User: My target is a phage gp6-like head-tail connector protein from Endozoicomonas montiporae.

Target sequence: MQFLTLDQIKQQLRIELDNTDEDSYLELIGSAAESAVESYLNRSLYADEVPDDDSTGLVIKNHIQMAMLLIVTDFHENRCDTAEQTERTVPPLAERLLSAHRIINL

Starting nanobody: QVQLVESGGGLVQAGGSLRLSCAASGRTSDILVMGWFRQAPGKERDIVAAIDLKYGETYYADSVKGRFTISRDNAKNTVYLQMNSLKPEDTAVYYCNAISIDPLIFRLTNSWGQGTQVTVSS

Predicted complex (target, then binder):
Amino acid sequence: MQFLTLDQIKQQLRIELDNTDEDSYLELIGSAAESAVESYLNRSLYADEVPDDDSTGLVIKNHIQMAMLLIVTDFHENRCDTAEQTERTVPPLAERLLSAHRIINL
Amino acid sequence: QVQLVESGGGLVQAGGSLRLSCAASGRTSDILVMGWFRQAPGKERDIVAAIDLKYGETYYADSVKGRFTISRDNAKNTVYLQMNSLKPEDTAVYYCNAISIDPLIFRLTNSWGQGTQVTVSS
Repeated sequence: MQFLTLDQIKQQLRIELDNTDEDSYLELIGSAAESAVESYLNRSLYADEVPDDDSTGLVIKNHIQMAMLLIVTDFHENRCDTAEQTERTVPPLAERLLSAHRIINL
Repeated sequence: QVQLVESGGGLVQAGGSLRLSCAASGRTSDILVMGWFRQAPGKERDIVAAIDLKYGETYYADSVKGRFTISRDNAKNTVYLQMNSLKPEDTAVYYCNAISIDPLIFRLTNSWGQGTQVTVSS
């Protein structure tokens, strides 16, 4: 994970911080959520500053992290679907938090 | 859509090794993360290992750290699980998993392979 921490995810999911039973799964879905947000925005995210050679980069903001955590919550609540393939619409609040930052290629 | 095909399972003695492969096809550019889960009879499906395809970060269950290694071959759209020092408790059906996104409609997809049996005899 580049932006989220396990502690943030556990706090979001109301998991005790010293409960490590799901750490590998939480890291998986956290990484998926981060990459999903970058893919939707069509921009790379940065913790501190955008490099000079990235004209479309974005410094991460709290509401972007909130959107990531909402996506993690959705994955965690629906984790055990054993169907061959499962599709899910991202939570509408997560999309609304992100849409103003999105770059759409024509 | 993403299709996943596992291979490399089998019967092996304790202390032995196996290498699992998972080949992805279809909309593979949409894949964010690939991983391996396992399910023993009467138990829940648990994560074994995963790899982030953007940054190459790897994640392991504590029970397999130091024994299993996940890796990828981007040219073949394939991830591997090298399983060393196998124990009878590693006996399970191993499933490949992929998490993908359609960025146009902001939809996430969770895809599973058919599973491959790994049996470790004592």

How does the nanobody sit?

Reply: Its CDR1 and CDR2 loops and nearby framework lie along the target helix running from Ser24 to Tyr40. CDR3 reaches hydrophobic target residues, including Phe75 and Leu98, and follows the loop around Glu87. Numbering is sequential along each chain, not an antibody scheme. All structures and binding effects here are computed, and none has been tested experimentally.

User: What happens with binder substitutions Asp52 to Tyr, Phe106 to Trp and Ser111 to Asp?

Reply: Asp52 in CDR2 hydrogen-bonds to target Ser31. In CDR3, Phe106 rests against target Tyr40, Val90, Glu95 and Leu98, while Ser111 is peripheral. The mutant is expected to be a much weaker binder. It has no reliable pose, so crowding by the larger rings is only a guess.

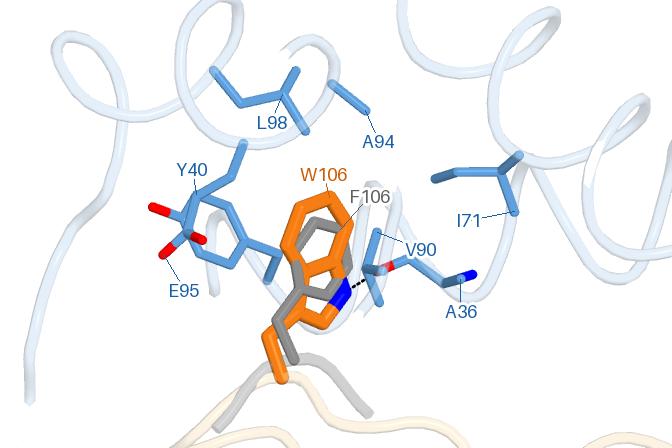
Phe106 to Trp near target Tyr40 and Leu98, with the old side chain gray, the new one orange and target residues blue. Dashes in these pictures mark polar contacts in a single prediction; the text counts only contacts that most of the models share.

User: And Glu57 to Lys, Phe106 to Leu and Asn110 to Asp?

Reply: Glu57 hydrogen-bonds to target Met1 and Gln2, Phe106 covers the hydrophobic patch, and Asn110 pairs backbones with target Thr86. These substitutions are predicted to destabilize the complex greatly. No dependable pose emerges, though the charge reversal may disrupt the bonds at the target's N-terminus.

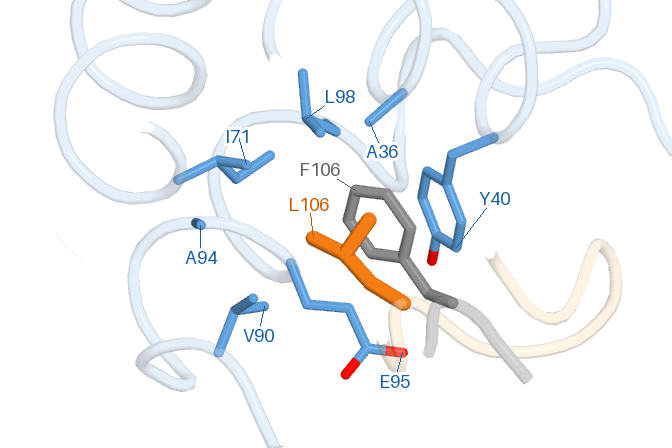
Phe106 to Leu near target Tyr40, Val90 and Leu98.

User: What about Leu32 to Gly, Asp52 to Gly and Tyr55 to Pro?

Reply: Leu32 in CDR1 touches target Ser35 and Ala36, while Asp52 and Tyr55 hydrogen-bond to target Ser31 and Glu38, respectively. A weaker binder is expected. The replacements hardly reach the target, probably leaving its helix less covered.

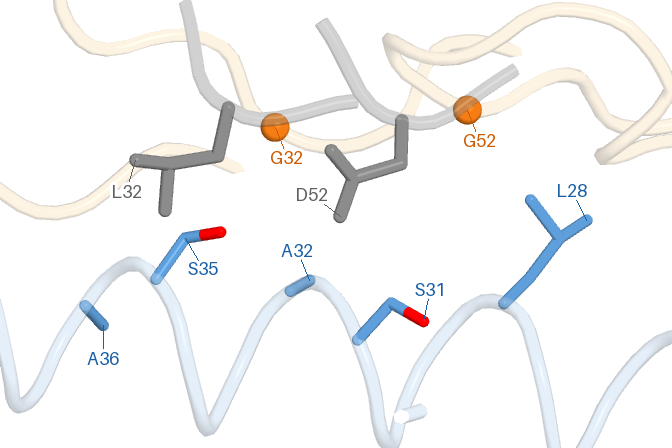
Leu32 to Gly and Asp52 to Gly near target Ser31 and Ser35.

User: Tyr59 to Gln, Ile101 to Leu and Pro103 to Phe?

Reply: Tyr59 lies over target Glu27 and Leu28, Ile101 meets target Ala36, and Pro103 meets target Ser39. The prediction is a strongly destabilized complex, with a placement too uncertain to show why.

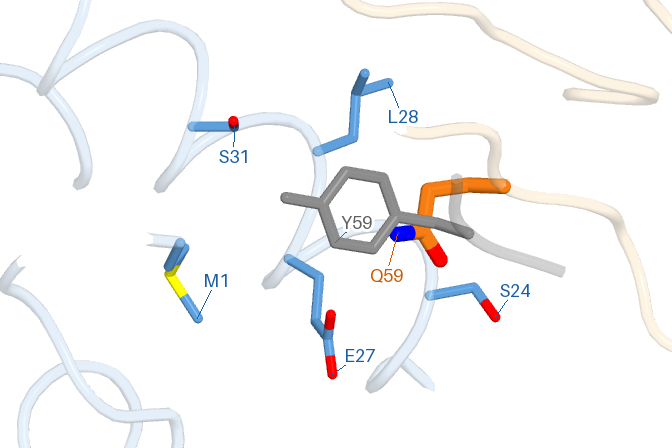
Tyr59 to Gln near target Glu27, Leu28 and Ser31.

User: Pro103 to Arg, Ile105 to Lys and Thr109 to Tyr?

Reply: In CDR3, Pro103 contacts target Ser39 and Arg102, Ile105 has no lasting partner, and Thr109 touches target Glu87. This mutant is predicted to stabilize the complex and becomes the current lead. The replacements keep the same partners, but Ile101 now reaches target Ser39 and Leu108 reaches target Ala36, suggesting that the loop settles more snugly.

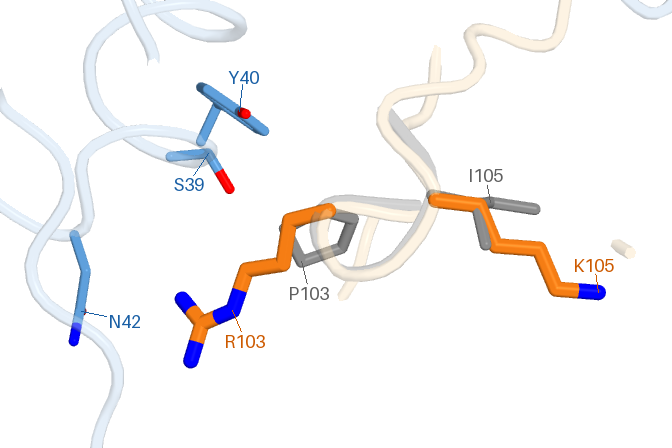
Pro103 to Arg and Ile105 to Lys near target Ser39 and Tyr40.

User: From that lead, Tyr55 to Ser, Phe106 to His and Leu108 to Ile?

Reply: Tyr55 bonds to target Glu38, Phe106 sits by target Tyr40, and Leu108 contacts target Ala36, Phe75 and Val90. Much weaker binding is expected. There is no trustworthy pose, but poorer hydrophobic fit is plausible.

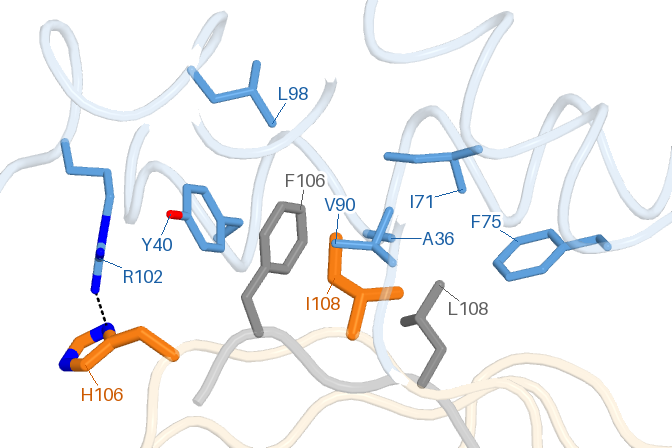
Leu108 to Ile and Phe106 to His near target Tyr40 and Phe75.

User: Val33 to Ala, Asp52 to His and Phe106 to Ile?

Reply: Val33 touches target Leu28 and Ala32, Asp52 bonds to target Ser31, and Phe106 occupies the hydrophobic patch. The mutant is expected to be a stronger binder and becomes the current lead. Ala33 makes little contact, His52 lies against target Ser31 and hydrogen-bonds to Ser35, and Ile106 reaches target Ile71. Smaller side chains at 33 and 106 may allow closer seating, though no substitution can be credited alone.

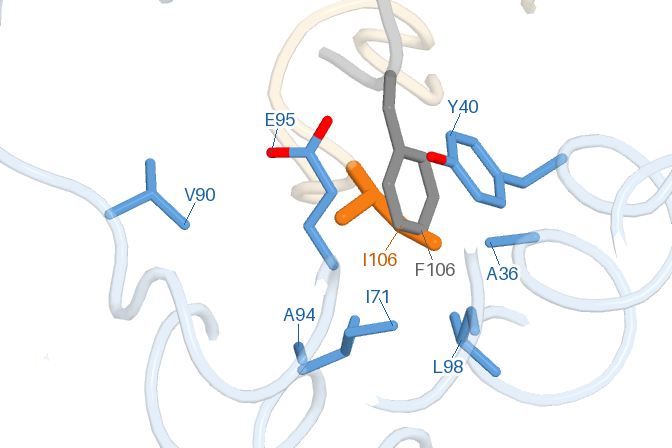
Phe106 to Ile near target Tyr40, Ile71 and Leu98.

User: How about Arg103 to Tyr, Lys105 to Arg and Leu108 to Tyr?

Reply: Arg103 hydrogen-bonds to target Ser39, Lys105 grazes target Val90, and Leu108 now nestles among target Ala32, Ala33, Ile71 and Phe75. The set is predicted to destabilize the complex severely. No clear pose results, but tyrosine may be too large for the leucine's pocket.

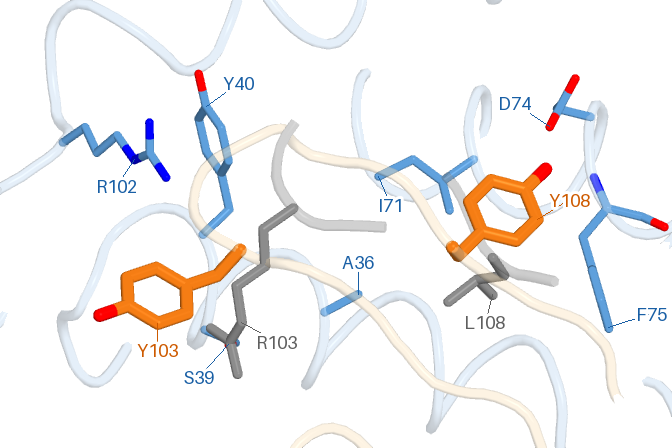
Leu108 to Tyr and Arg103 to Tyr, overlaid on the earlier pose, near target Ser39, Ile71 and Phe75.

User: Leu32 to Tyr, Tyr59 to Arg and Tyr109 to Arg?

Reply: Leu32 touches target Ala32 and Ala36, Tyr59 covers target Glu27 and Leu28, and Tyr109 rests on target Ala83. This is expected to be a far weaker binder. Arg59 gains a salt bridge to target Glu27, but Arg109 makes only glancing contact. Tyr32 meets target Ser31 and Ser35 while His52 loses both, suggesting competition for that space.

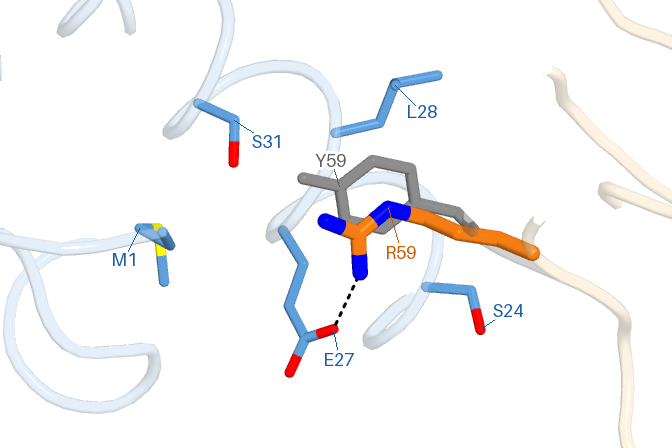
Tyr59 to Arg near target Glu27 and Leu28.

User: Tyr59 to Phe, Arg107 to Lys and Tyr109 to Lys?

Reply: Tyr59 hydrogen-bonds to target Ser31, Arg107 forms a salt bridge with target Asp74, and Tyr109 touches target Ala83. The complex is predicted to be destabilized. Phe59 keeps the ring's packing and Lys107 lies along the target loop at Arg88, but all three earlier interactions disappear, which probably explains the decline.

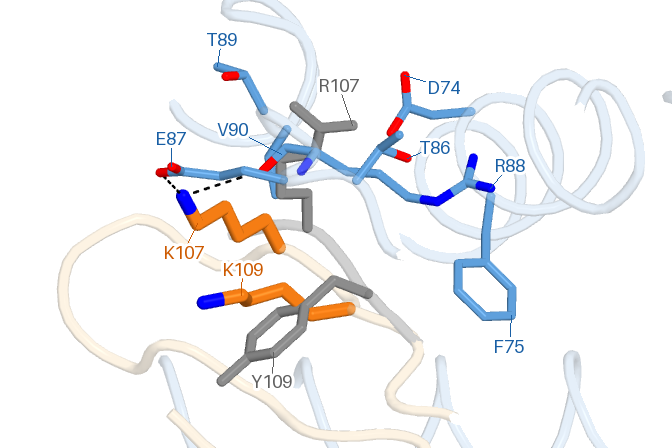
Arg107 to Lys and Tyr109 to Lys near target Asp74, Phe75 and Arg88.

User: Tyr55 to Asp, Ile99 to Val and Leu104 to Phe?

Reply: Tyr55 bonds to target Glu38, Ile99 spans target Leu28 and Phe75, and Leu104 brushes target Glu95. A much weaker binder is expected. Val99 retains only Phe75, and the other two have no steady partners. Aspartate may also be repelled by Glu38.

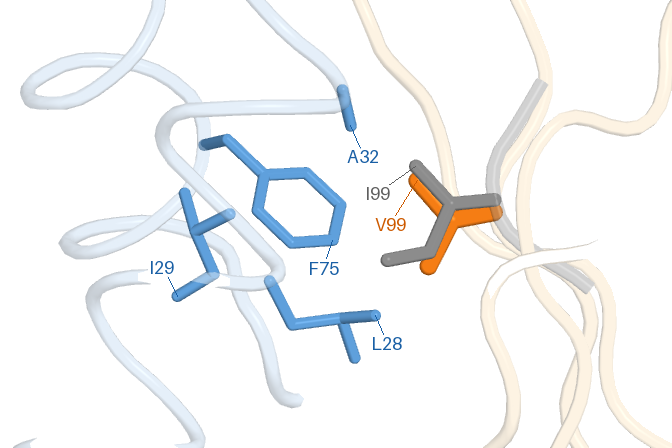
Ile99 to Val near target Leu28 and Phe75.

User: Tyr55 to Trp, Tyr59 to Asp and Leu108 to Thr?

Reply: The tyrosines bond to target Glu38 and Ser31, and Leu108 fills the pocket by target Ile71. Marked destabilization is predicted, with no reliable pose. Aspartate near target Glu27 and a polar threonine in that pocket are both plausible liabilities.

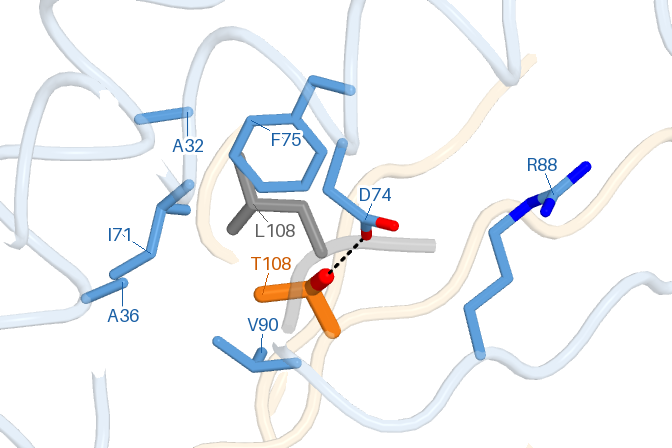
Leu108 to Thr near target Ala32, Ile71 and Phe75.

User: Leu32 to His, Ile101 to Val and Leu104 to Phe?

Reply: Leu32 and Ile101 both touch target Ala36, while Leu104 skims target Glu95. The mutant is predicted to stabilize the complex and becomes the current lead. His32 hydrogen-bonds to target Ser35, Val101 keeps Ala36, and Phe104 grazes target Tyr40. Binder Tyr55 also gains a bond to the Ser35 backbone, so a richer polar network may be responsible.

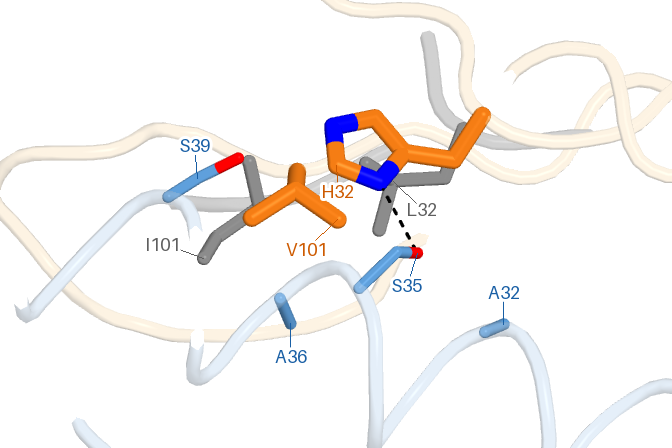
Leu32 to His and Ile101 to Val near target Ser35 and Ala36.

User: His32 to Leu, Ala33 to Val and Ile106 to Arg?

Reply: His32 bonds to target Ser35, Ala33 scarcely reaches target Leu28, and Ile106 sits among target Val37, Tyr40 and Ile71. Binding is expected to be much weaker. The pose shifts, Leu32 and Val33 regain their original contacts, and Arg106 pairs with target Glu95. That salt bridge apparently cannot replace the lost hydrophobic packing and helix hydrogen bonds.

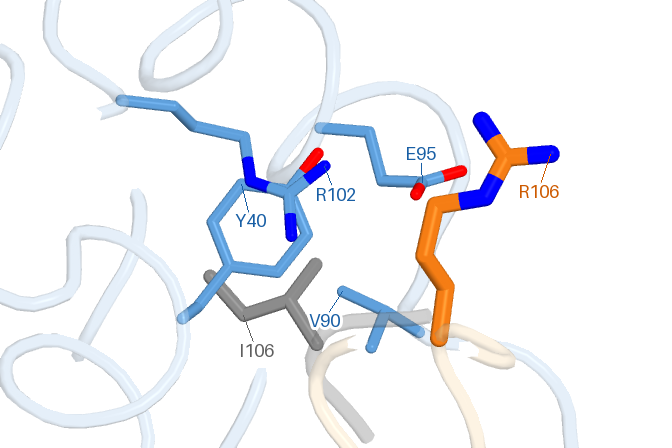
Ile106 to Arg near target Tyr40 and Glu95, with the old binder overlaid on the new pose.

User: Tyr55 to Arg, Tyr59 to His and Arg103 to Gln?

Reply: Tyr55 contacts target Gln2, Glu34, Ser35 and Glu38, Tyr59 bonds to target Ser31, and the Arg103 backbone bonds to target Arg102. These changes are predicted to destabilize the complex substantially. Arg55 keeps only Gln2, His59 loses the hydrogen bond, and Gln103 disengages. Binder His32 and His52 lose bonds too, suggesting that the network is interdependent.

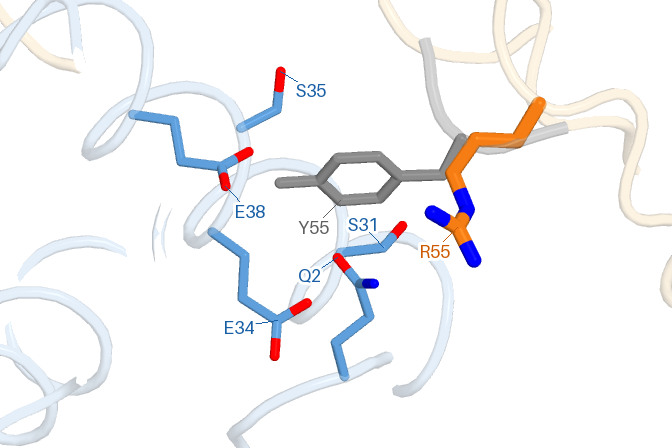
Tyr55 to Arg near target Gln2, Ser35 and Glu38.

User: Tyr55 to Phe, Ile106 to Glu and Tyr109 to Gly?

Reply: Tyr55 bonds to target Ser35 and Glu38, Ile106 occupies the hydrophobic patch, and Tyr109 meets target Ala83. A far weaker binder is expected. Its placement is unresolved, but removing the Tyr55 hydroxyl and putting charge into that patch could both hurt.

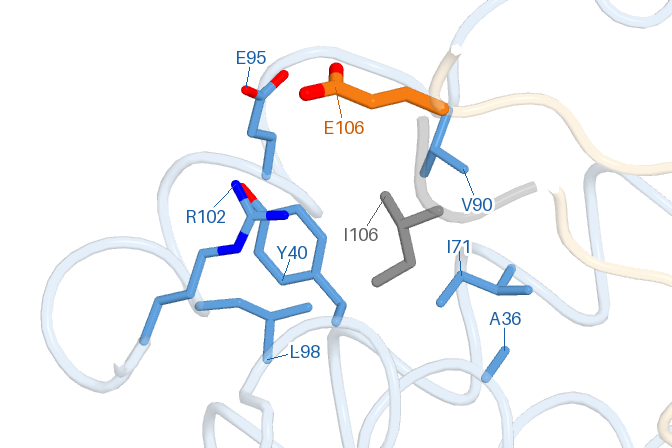
Ile106 to Glu, overlaid on the earlier pose, near target Tyr40 and Ile71.

User: His52 to Asp, Ile106 to Phe and Tyr109 to Thr?

Reply: His52 bonds to target Ser31 and Ser35, Ile106 reaches target Val37 and Ile71, and Tyr109 touches target Ala83. Restoring these starting residues is predicted to destabilize the complex. The binder shifts, leaving Asp52 and Thr109 with marginal contact. Phe106 packs broadly but misses Val37 and Ile71, so where it packs may matter more than how widely.

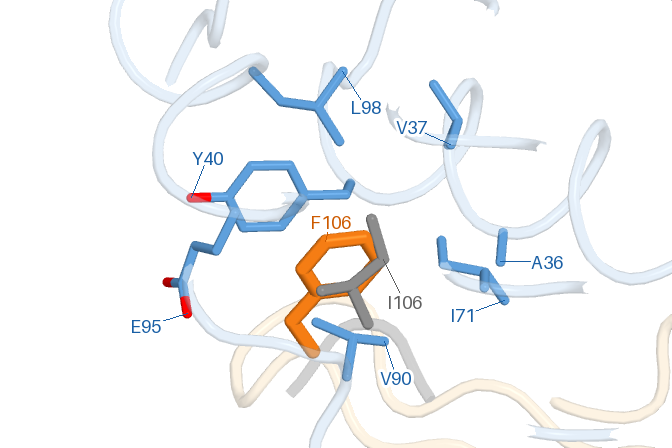
Ile106 to Phe near target Val37, Tyr40 and Ile71.

User: Glu57 to Ser, Phe104 to Trp and Tyr109 to Asp?

Reply: Glu57 hydrogen-bonds to target Met1 and Ser31, Phe104 brushes target Tyr40, and Tyr109 rests on target Ala83. The mutant is expected to bind much more weakly. Ser57 and Trp104 find no steady partners. Asp109 forms a salt bridge with target Arg88, but binder Arg107 loses its bridge to target Asp74, probably offsetting that gain.

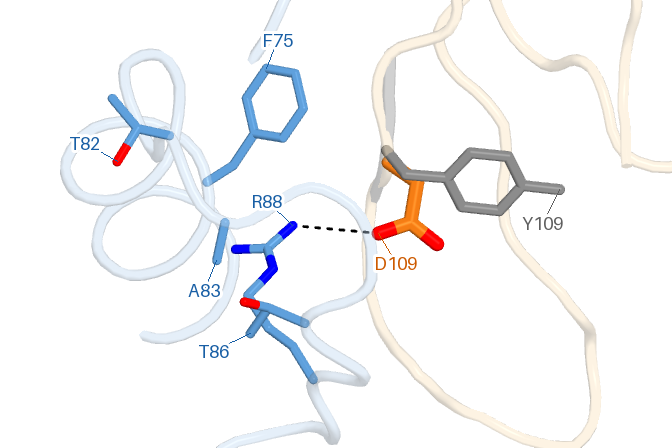
Tyr109 to Asp near target Ala83 and Arg88.

User: Tyr55 to Thr, Tyr59 to Phe and Asn110 to Leu?

Reply: Both tyrosines hydrogen-bond to the target helix, while Asn110 touches target Phe75 and bonds to the Arg79 backbone. A large destabilization is predicted. The pose moves, Thr55 loses contact, and Phe59 and Leu110 pack without hydrogen bonds. Binder His32 trades target Ser35 for Ser31 and Ala32, suggesting that the lost polar groups help align the binder.

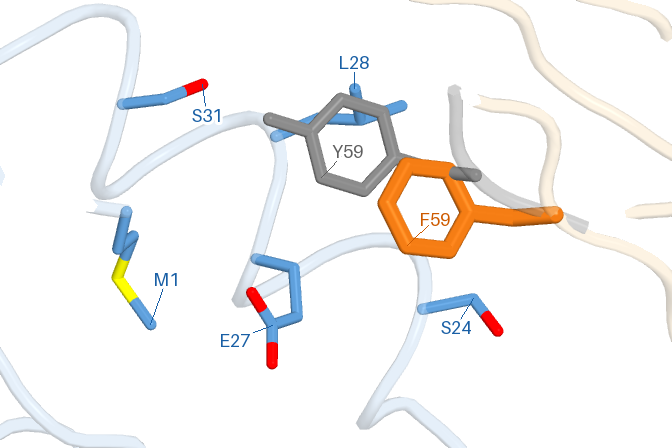
Tyr59 to Phe near target Ser24, Leu28 and Ser31.

User: Which design comes out best overall?

Reply: The current lead, which is expected to be a far stronger binder than the start. It carries His32, Ala33, His52, Val101, Arg103, Phe104, Lys105, Ile106 and Tyr109, and its interface is modeled with confidence.

Final sequence: QVQLVESGGGLVQAGGSLRLSCAASGRTSDIHAMGWFRQAPGKERDIVAAIHLKYGETYYADSVKGRFTISRDNAKNTVYLQMNSLKPEDTAVYYCNAISVDRFKIRLYNSWGQGTQVTVSS

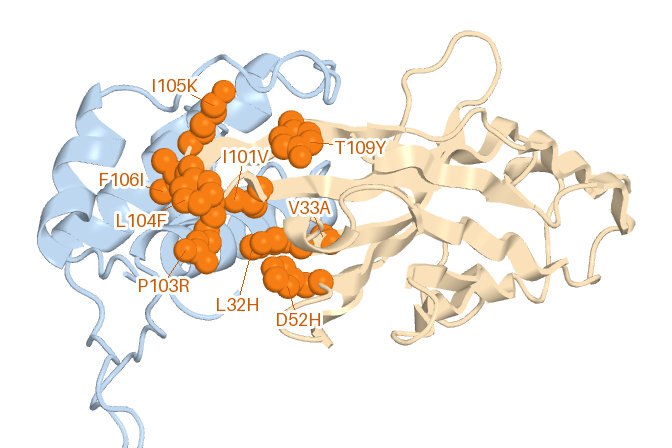
The final complex, with the target pale blue, the binder pale orange and side chains that differ from the start as orange spheres.

User: What does this target want from a binder?

Reply: The predictions favor hydrogen-bonding side chains along the target helix: His32 and His52 at target Ser35, Tyr55 at target Ser35 and Glu38, and Glu57 and Tyr59 at target Ser31. Rings that both pack and hydrogen-bond seem well suited to this surface.

In CDR3, they favor aliphatic side chains: Ile106 against target Val37, Tyr40 and Ile71, Leu108 in the pocket by target Ile71 and Phe75, and Ile99 spanning target Leu28 and Phe75. Around these, Arg107 pairs with target Asp74, Tyr109 covers target Ala83, and Asn110 bonds to the backbone of target Arg79.

Because the substitutions come in groups, each preference is an inference. Still, the predictions argue against replacing Tyr55 or Tyr59, placing charge at 106, reshaping Leu108, or giving up packing and hydrogen bonds for a new salt bridge.